Amino acid replacements in a minibinder against a GntR family regulator

The target is a DNA-binding GntR family transcriptional regulator from Oscillospiraceae, possibly a single domain of it.

Target sequence: MADKKSLKEQVYAAVIRDVISGEYPPNAILSEKQLIERFSVSKSPVRDALIELCNEGVLRSIPRFGYEVVAYTEKDVREIIEFRGVLESHCLRQCAGSLTAADFERLDQFLVQSEQLAHSEQEIVAHWENNVSFHLLLCSLAQNEYIYKELERSMNVQLRAYAQFHWDRWHKTAIILDVDTHKMIVRALARRDLEEALRVLRQDLGLWNESGSPARF

Starting binder sequence: MNVKKMTDEQLLSYLLYLKVMMIIYERRRAENGDDDDDDDTVKEILQYLEQRKEAVEEELEKRRR

Modelled complex:
Amino acid sequence: MADKKSLKEQVYAAVIRDVISGEYPPNAILSEKQLIERFSVSKSPVRDALIELCNEGVLRSIPRFGYEVVAYTEKDVREIIEFRGVLESHCLRQCAGSLTAADFERLDQFLVQSEQLAHSEQEIVAHWENNVSFHLLLCSLAQNEYIYKELERSMNVQLRAYAQFHWDRWHKTAIILDVDTHKMIVRALARRDLEEALRVLRQDLGLWNESGSPARF
Amino acid sequence: MNVKKMTDEQLLSYLLYLKVMMIIYERRRAENGDDDDDDDTVKEILQYLEQRKEAVEEELEKRRR
């Protein structure tokens, strides 16, 4: 009896490698039939792998055509930022009145590490990783696993989009790890000033784009 | 993709993409929640990403001369 999980994982890994290598570039079309023939497997593990790749934002289902390797757009990024703004604001509203001393210790320890990163010569990807980790840490304090997973998925798509679409744009602008903005959020929460925490969160996400504001992840 | 045929801009863009993919899969591995849950699939993907990253870095280093 074949292990269907193992076959699905084999198909998943092979498709990911082909996307990474450029064998399947952005806008490439994949079909279930081609993958079934390639791996000599039944339809089920192929479809399960393709569904997972769609859930991760690597592929997009195109009815009657198959699956397309996603080519992210500026619109995709704007929609993700709006989605994050709604959900991350909700997370702050849910947790602000119940944060413990241990929660603030976790946040403070993270900010110390962020400052150390900001003082070293930095790769832009390390700054993006730190920013994602901060927002996920904040959201985890609301203790809603469904929201956490959806935000994590959205941030991964945002990372892919930035890497795919805007390298020259981000490379040419000043890239600043904005530890001060993250500190302002945490300080506002410690003062029980939810409205200020929400205002700074929106600024950090770039939803209130002011003149001279640095590019936000 | 053949890294030797890529422009410097293409290599830098690809390197950024590879590093982003490594971050995504490294977090996935860490968040699976098991002390000894080494997903062989995630490990294979990370190993492949490292191999591609090294190839791009070697090519960029050669071109700096």

All structures and binding effects described here are computed predictions, not experimental measurements.

1. The first mutant changes K to S at position 19, in helix 1 of the binder. The lysine forms a salt bridge with target E123 and rests against V125. This replacement is expected to reduce affinity. Serine keeps the V125 contact but is short and uncharged, so the lost salt bridge is the likely cost. A new hydrogen bond from binder R27 to target N156 does not appear to compensate.

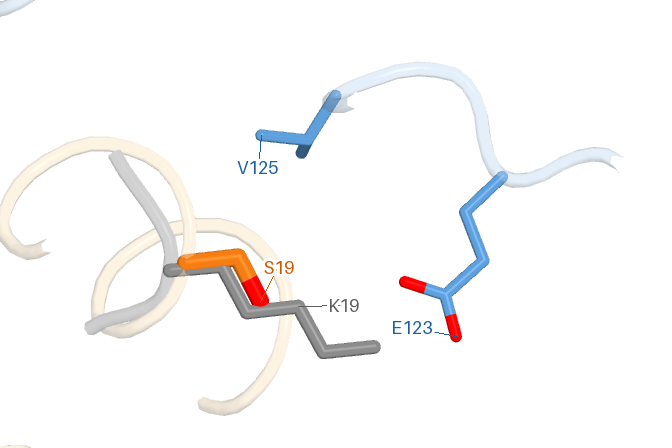
K to S at position 19 beside target E123 and V125, with the old side chain gray, the new one orange and target residues blue. The close-ups each come from a single predicted structure, whose polar contacts are dashed; the text follows the consensus of the predictions, so the two can differ.

2. This mutant combines K to R at position 19, R to H at position 27 and Y to E at position 48. In the parent, K19 pairs with target E123, R27 lies against target L136 and E152, and Y48, in helix 2, covers target R17 and I20. Affinity is expected to fall sharply, and the binder cannot be placed reliably. Arginine preserves the charge at 19, so the shorter histidine or the acid beside a hydrophobic patch seems more suspect, although neither is isolated.

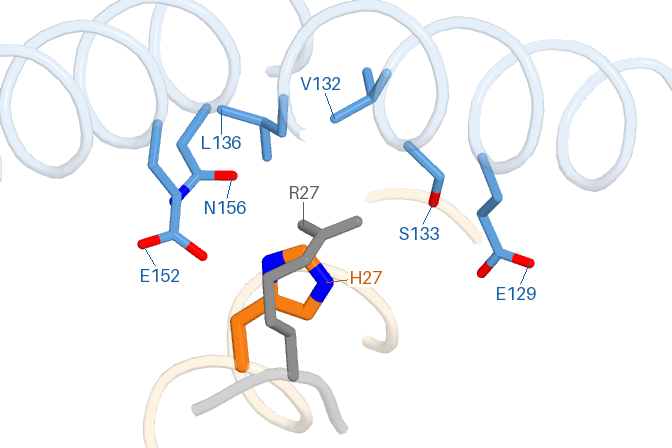
R to H at position 27, with target E129, V132, S133, L136, E152 and N156.

3. The replacements are M to L at position 1, L to W at position 16 and R to K at position 27. Binder M1 touches target S21 and G22, L16 meets target V125, W128 and W167, and R27 meets target L136 and E152. The mutant is expected to reduce affinity. L1 keeps a backbone hydrogen bond to target S21, W16 shifts toward target I124, V125 and H166, and K27 only grazes target N156. Binder K19 and I24 also lose contacts, suggesting that helix 1 sits less snugly, whether from the bulky tryptophan or the loss of arginine.

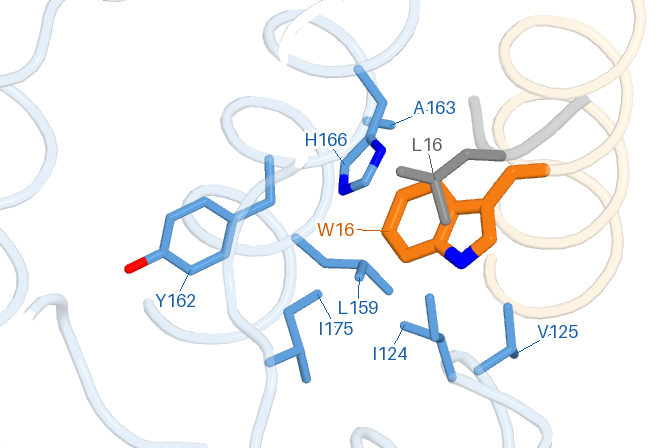
L to W at position 16, with nearby target residues including I124, V125 and H166.

4. Helix 1 receives L to R at position 18, I to V at position 23 and E to Q at position 31. Binder L18 brushes target I20, I23 rests on target V125 and E129, and E31 lies near the like charge of target E152. A large reduction in affinity is expected, with no dependable binding geometry. Any relief of repulsion at 31 may be outweighed by thinner packing at 23 or a new charge near target I20.

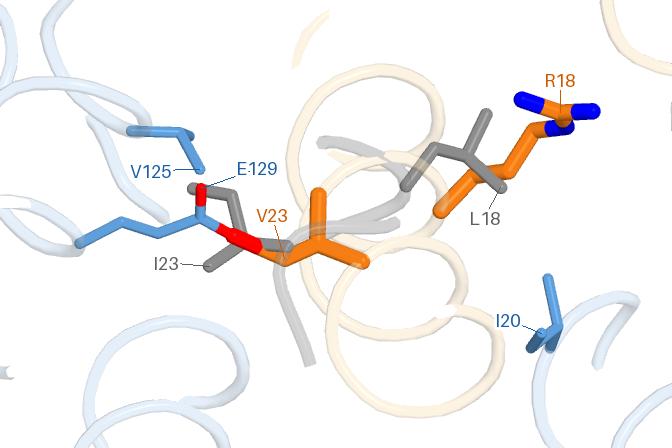
I to V at position 23 and L to R at position 18, with target I20, V125 and E129.

5. This mutant carries Y to L at position 17, E to W at position 44 and L to V at position 49. Binder Y17 and L49 both lean on target I20, while E44 skims target A13 and R17. The combination is expected to reduce affinity. The binder docks differently: L17 meets target V125, L159, A163 and W167, W44 meets target Q122 and E123, and V49 has no persistent partner. Shrinking two side chains around target I20 may loosen the original arrangement, though the tryptophan could also drive the move.

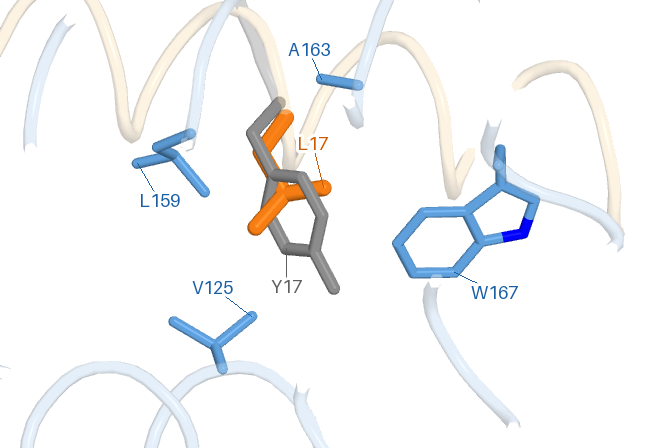
Y to L at position 17, with the old binder laid onto the new pose beside target V125, L159, A163 and W167.

6. The sole replacement is S to G at position 13, where the binder's serine presses against target W167. It is expected to enhance affinity, and the mutant becomes the parent. Glycine makes only glancing contact with target H166 and W167. Although glycine usually destabilizes helices, removing the side chain may give the large indole ring room. Consistent with this, binder Y14 and Y17 both touch target W167 in the new parent.

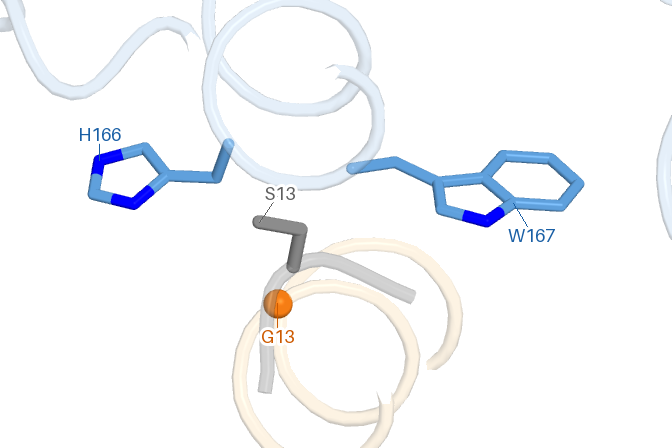
S to G at position 13, next to target H166 and W167.

7. Next comes I to L at position 24, whose side chain nestles against target N156, L159 and R160. Expected affinity is essentially unchanged, and the parent is kept. Leucine reaches the same residues, while binder R27 trades contact with target E152 for a hydrogen bond to N156. The site seems to accept either branching pattern at this size.

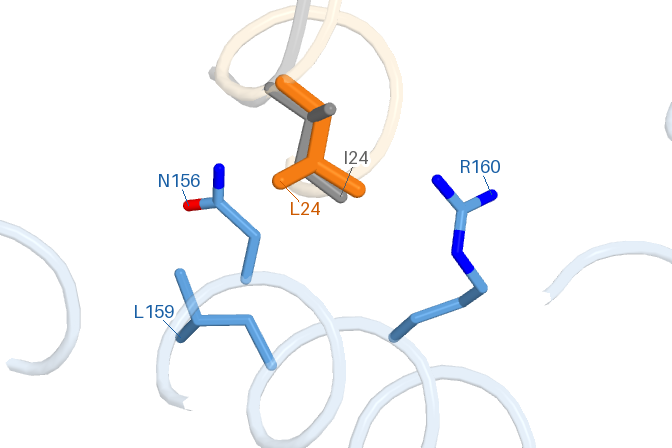
I to L at position 24, against target N156, L159 and R160.

8. The mutant has E to Q at position 9, K to E at position 19 and R to F at position 52. Binder E9 has no regular partner, K19 bridges to target E123, and R52 is at the fringe of target S21. These changes are expected to reduce affinity greatly, and no reliable complex emerges. Charge reversal at 19 is the most plausible cause, since it would turn an attraction into a repulsion and serine there is already unfavorable. The other replacements may contribute.

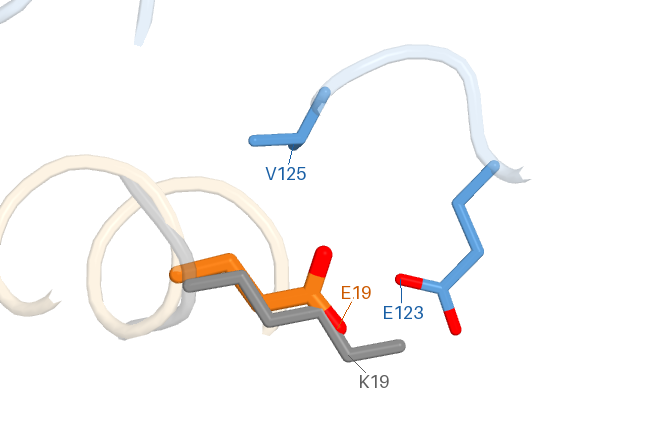
K to E at position 19, with target E123 and V125.

9. Helix 1 takes Y to D at position 14, L to A at position 16 and Y to E at position 17. Binder Y14 hydrogen-bonds to the backbone of target I20 and touches W167; L16 contacts target I124, V125, W128 and H166; Y17 spans target I20, A163 and W167. The expected loss of affinity is large. D14 and A16 scarcely reach the target, and E17 retains only target A163. Stripping away so much nonpolar surface probably outweighs a new salt bridge between binder E31 and target K149.

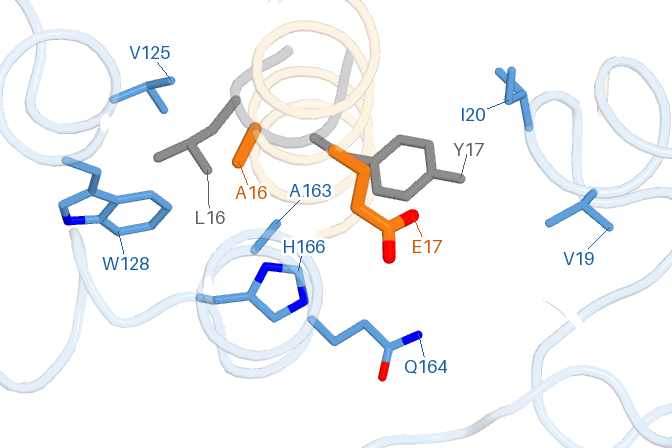
L to A at position 16 and Y to E at position 17, with target residues including I20, V125, W128 and A163.

10. This mutant changes only I to V at position 24, the binder residue facing target N156, L159 and R160. It is expected to reduce affinity severely. Valine keeps just a faint contact with R160, and binder L16, V20 and R27 each lose a partner. Because leucine is tolerated, reach appears to matter here: one carbon fewer may leave a gap that loosens neighboring contacts.

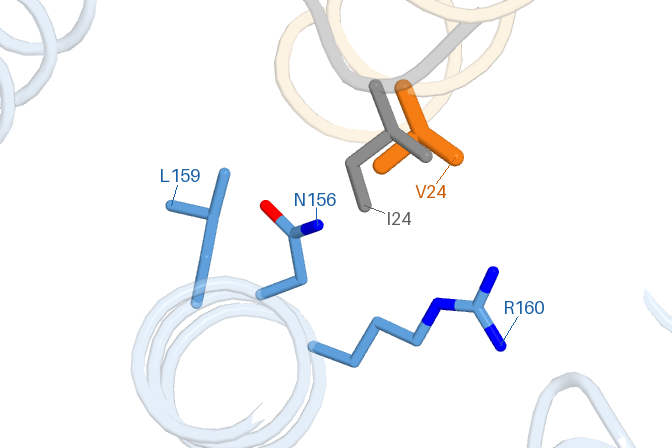
I to V at position 24, with target N156, L159 and R160.

11. In helix 2, the replacement is L to Y at position 49, where leucine sits against target I20. Expected affinity drops steeply, and the binder's placement becomes uncertain. No new contacts can be read, but a rigid ring with a polar tip may be too large for the space between the binder's helices and the target.

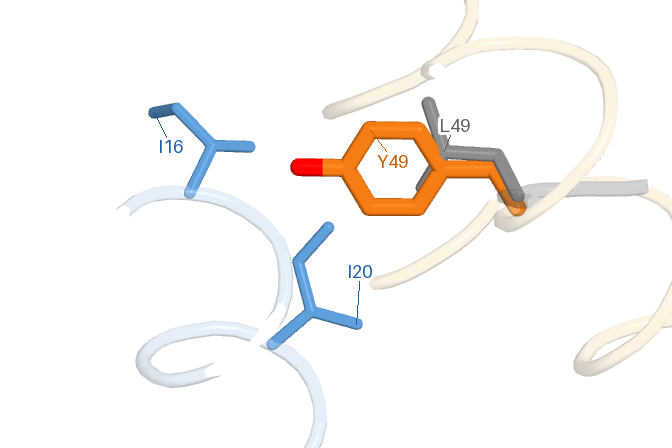
L to Y at position 49, near target I16 and I20.

12. The replacements are Y to A at position 14, Y to F at position 25 and D to S at position 40. Binder Y14 bonds to the backbone of target I20 and touches W167, Y25 hydrogen-bonds to target Y12 and lies on I16, and D40 brushes the target's N terminus. Together they are expected to reduce affinity greatly, leaving no trustworthy model of the complex. Both tyrosine hydroxyls disappear, along with the ring at 14, which could remove anchors that orient helix 1.

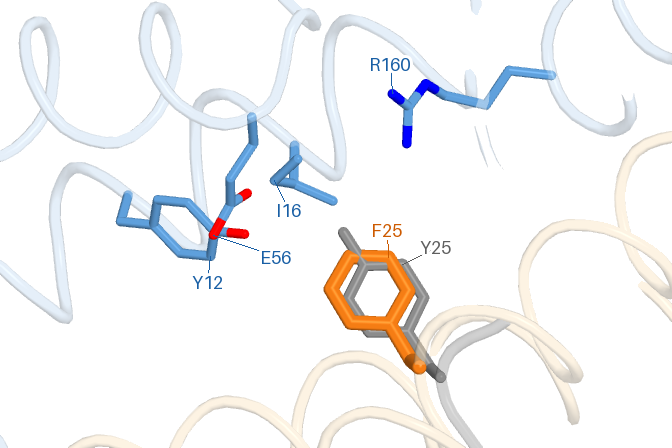
Y to F at position 25, with target Y12, I16, E56 and R160.

13. This mutant joins M to P at position 1, V to I at position 20 and T to A at position 41. Binder M1 touches target S21 and W167, V20 sits among target V125, W128, L159 and A163, and T41 hydrogen-bonds to target E9 and touches Y12. The set is expected to enhance affinity, and all three replacements pass into the new parent. P1 keeps the same partners, A41 rests on target E9, and binder I20 exchanges target V125 for Y162. Binder Y25 gains a hydrogen bond to target R160, while L16 loses target V125 and W128. Better filling of the hydrophobic pocket at 20 is a reasonable explanation, but no single replacement can be credited.

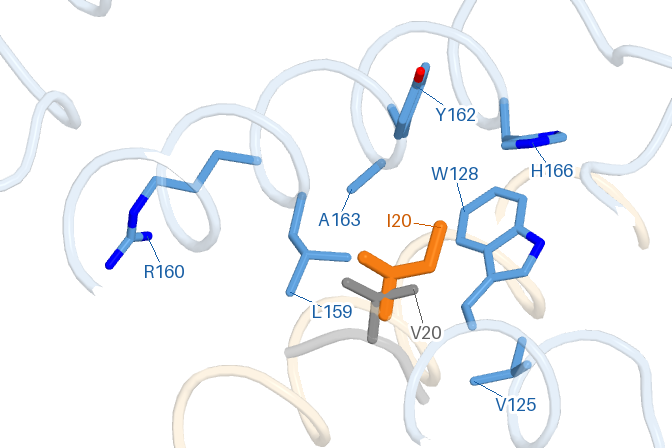
V to I at position 20, among target residues including W128, L159, Y162 and A163.

14. The mutant bears L to S at position 12, R to W at position 28 and I to K at position 45. Binder L12 makes no lasting target contact, R28 bonds to target Y12 and forms salt bridges with E52 and E56, and I45 lies across target Y12, A13 and I16. A major reduction in affinity is expected, and the binding mode is unresolved. Tryptophan cannot pair with the glutamates, and lysine brings charge to a nonpolar patch; either could be responsible.

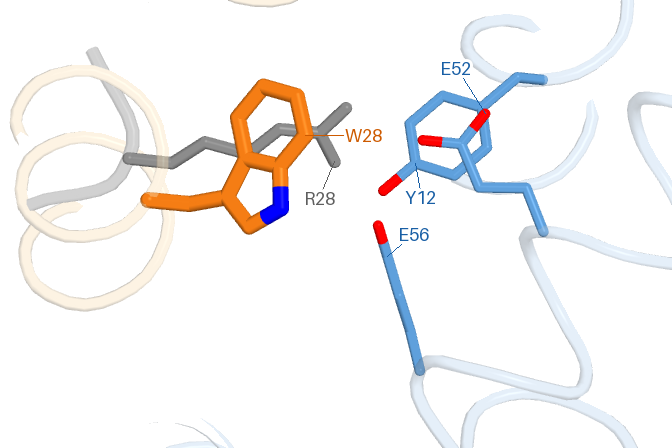
R to W at position 28, with the mutant laid onto the earlier design's pose beside target Y12, E52 and E56.

15. The replacement is Y to F at position 48, where the binder's ring covers target R17 and I20. No appreciable change in affinity is expected, so the parent stays. Phenylalanine keeps both contacts, suggesting that the hydroxyl is dispensable. Elsewhere, binder R27 swaps a hydrogen bond to target S133 for a salt bridge with E152.

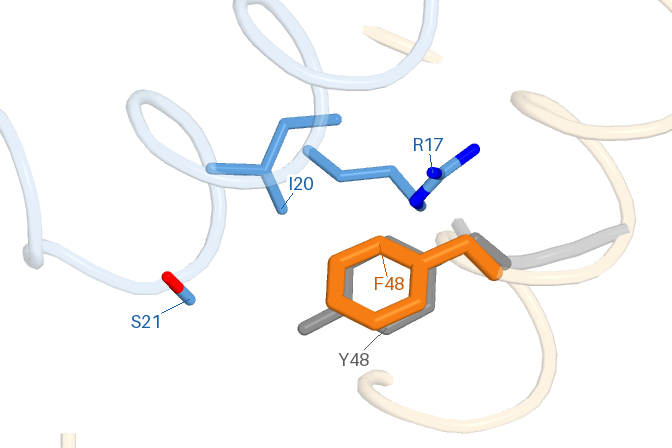
Y to F at position 48, with target R17, I20 and S21.

16. This mutant changes L to F at position 16, which in the current parent rests only on target H166. It is expected to leave affinity about level and is not adopted. The ring reaches target I124, V125, W128, H166 and W170, and binder E9 gains contacts with target R169 and W170. These additions do not explain the flat outcome, a reminder that wider contact need not mean tighter predicted binding.

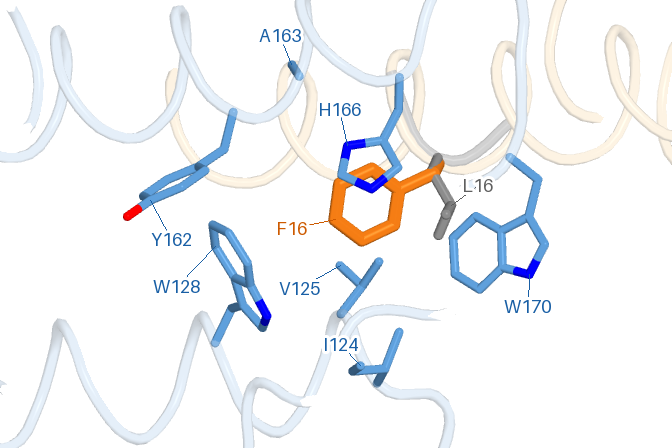
L to F at position 16, with target residues including I124, V125, W128, H166 and W170.

17. Here L to F at position 16 accompanies D to G at position 37 and D to K at position 38, both in the binder's loop. Binder L16 touches target H166, D37 has no consistent partner, and D38 lies near the like charge of target E9. Expected affinity matches that of the parent, which is retained. F16 makes the same contacts as before, while G37 and K38 only skim target E9. The loop may be too mobile or exposed for its charge to matter much.

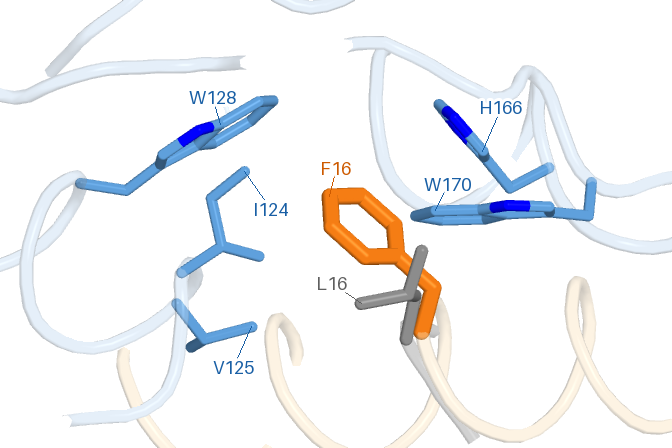
L to F at position 16, beside target I124, V125, W128, H166 and W170.

18. The replacements are I to L at position 24, D to G at position 37 and Y to F at position 48. Binder I24 contacts target L159 and R160, D37 is unengaged, and Y48 covers target R17 and I20. The expected effect on affinity is negligible, and the parent stands. L24 adds target N156, F48 keeps its partners, and G37 grazes the target's N terminus. The conservative changes at 24 and 48 seem as neutral together as apart.

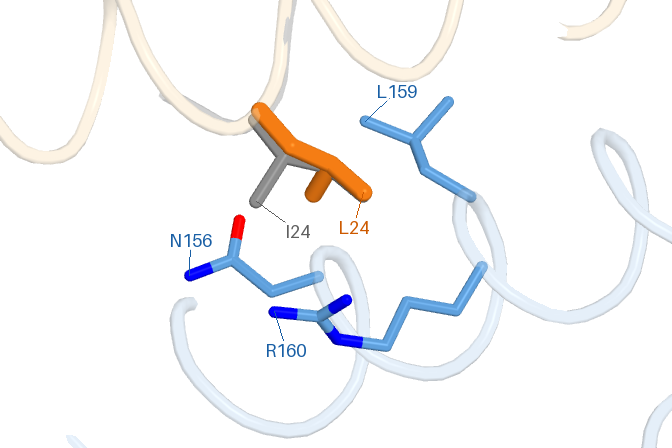
I to L at position 24, with target N156, L159 and R160.

The best design is mutant 13, which differs from the start by M to P at position 1, S to G at position 13, V to I at position 20 and T to A at position 41. Its interface is modelled with confidence, and its predicted affinity is far above that of the starting binder.

Final binder sequence: PNVKKMTDEQLLGYLLYLKIMMIIYERRRAENGDDDDDDDAVKEILQYLEQRKEAVEEELEKRRR

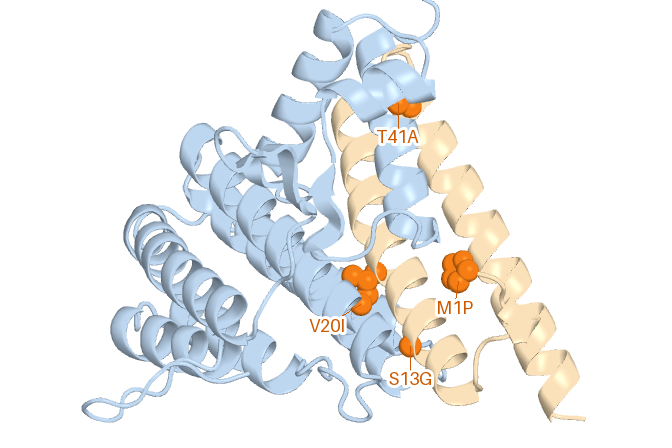
The final complex, with the target pale blue, the binder pale orange and side chains that differ from the start as orange spheres.

The predictions favor a hydrophobic face on helix 1, with isoleucine at binder position 20 against target W128, L159, Y162 and A163, and isoleucine or leucine at 24 against target L159 and R160. Position 13 does better as glycine beside target W167, and 16 accepts leucine or phenylalanine. Helix 2 covers target Y12, I16 and I20 through binder I45, L49 and either tyrosine or phenylalanine at 48. Around this core, the favored design keeps lysine at 19 for target E123, arginine at 28 for target E52 and E56, and tyrosines at 14, 17 and 25, although the support for that arginine and those tyrosines comes only from contacts and combined replacements.

Single replacements argue against losing the positive charge at 19, shortening 24 to valine and enlarging 49 to tyrosine. Combined mutants suggest also keeping charged side chains off the nonpolar patches, while removing acidic residues from the loop brings no predicted gain.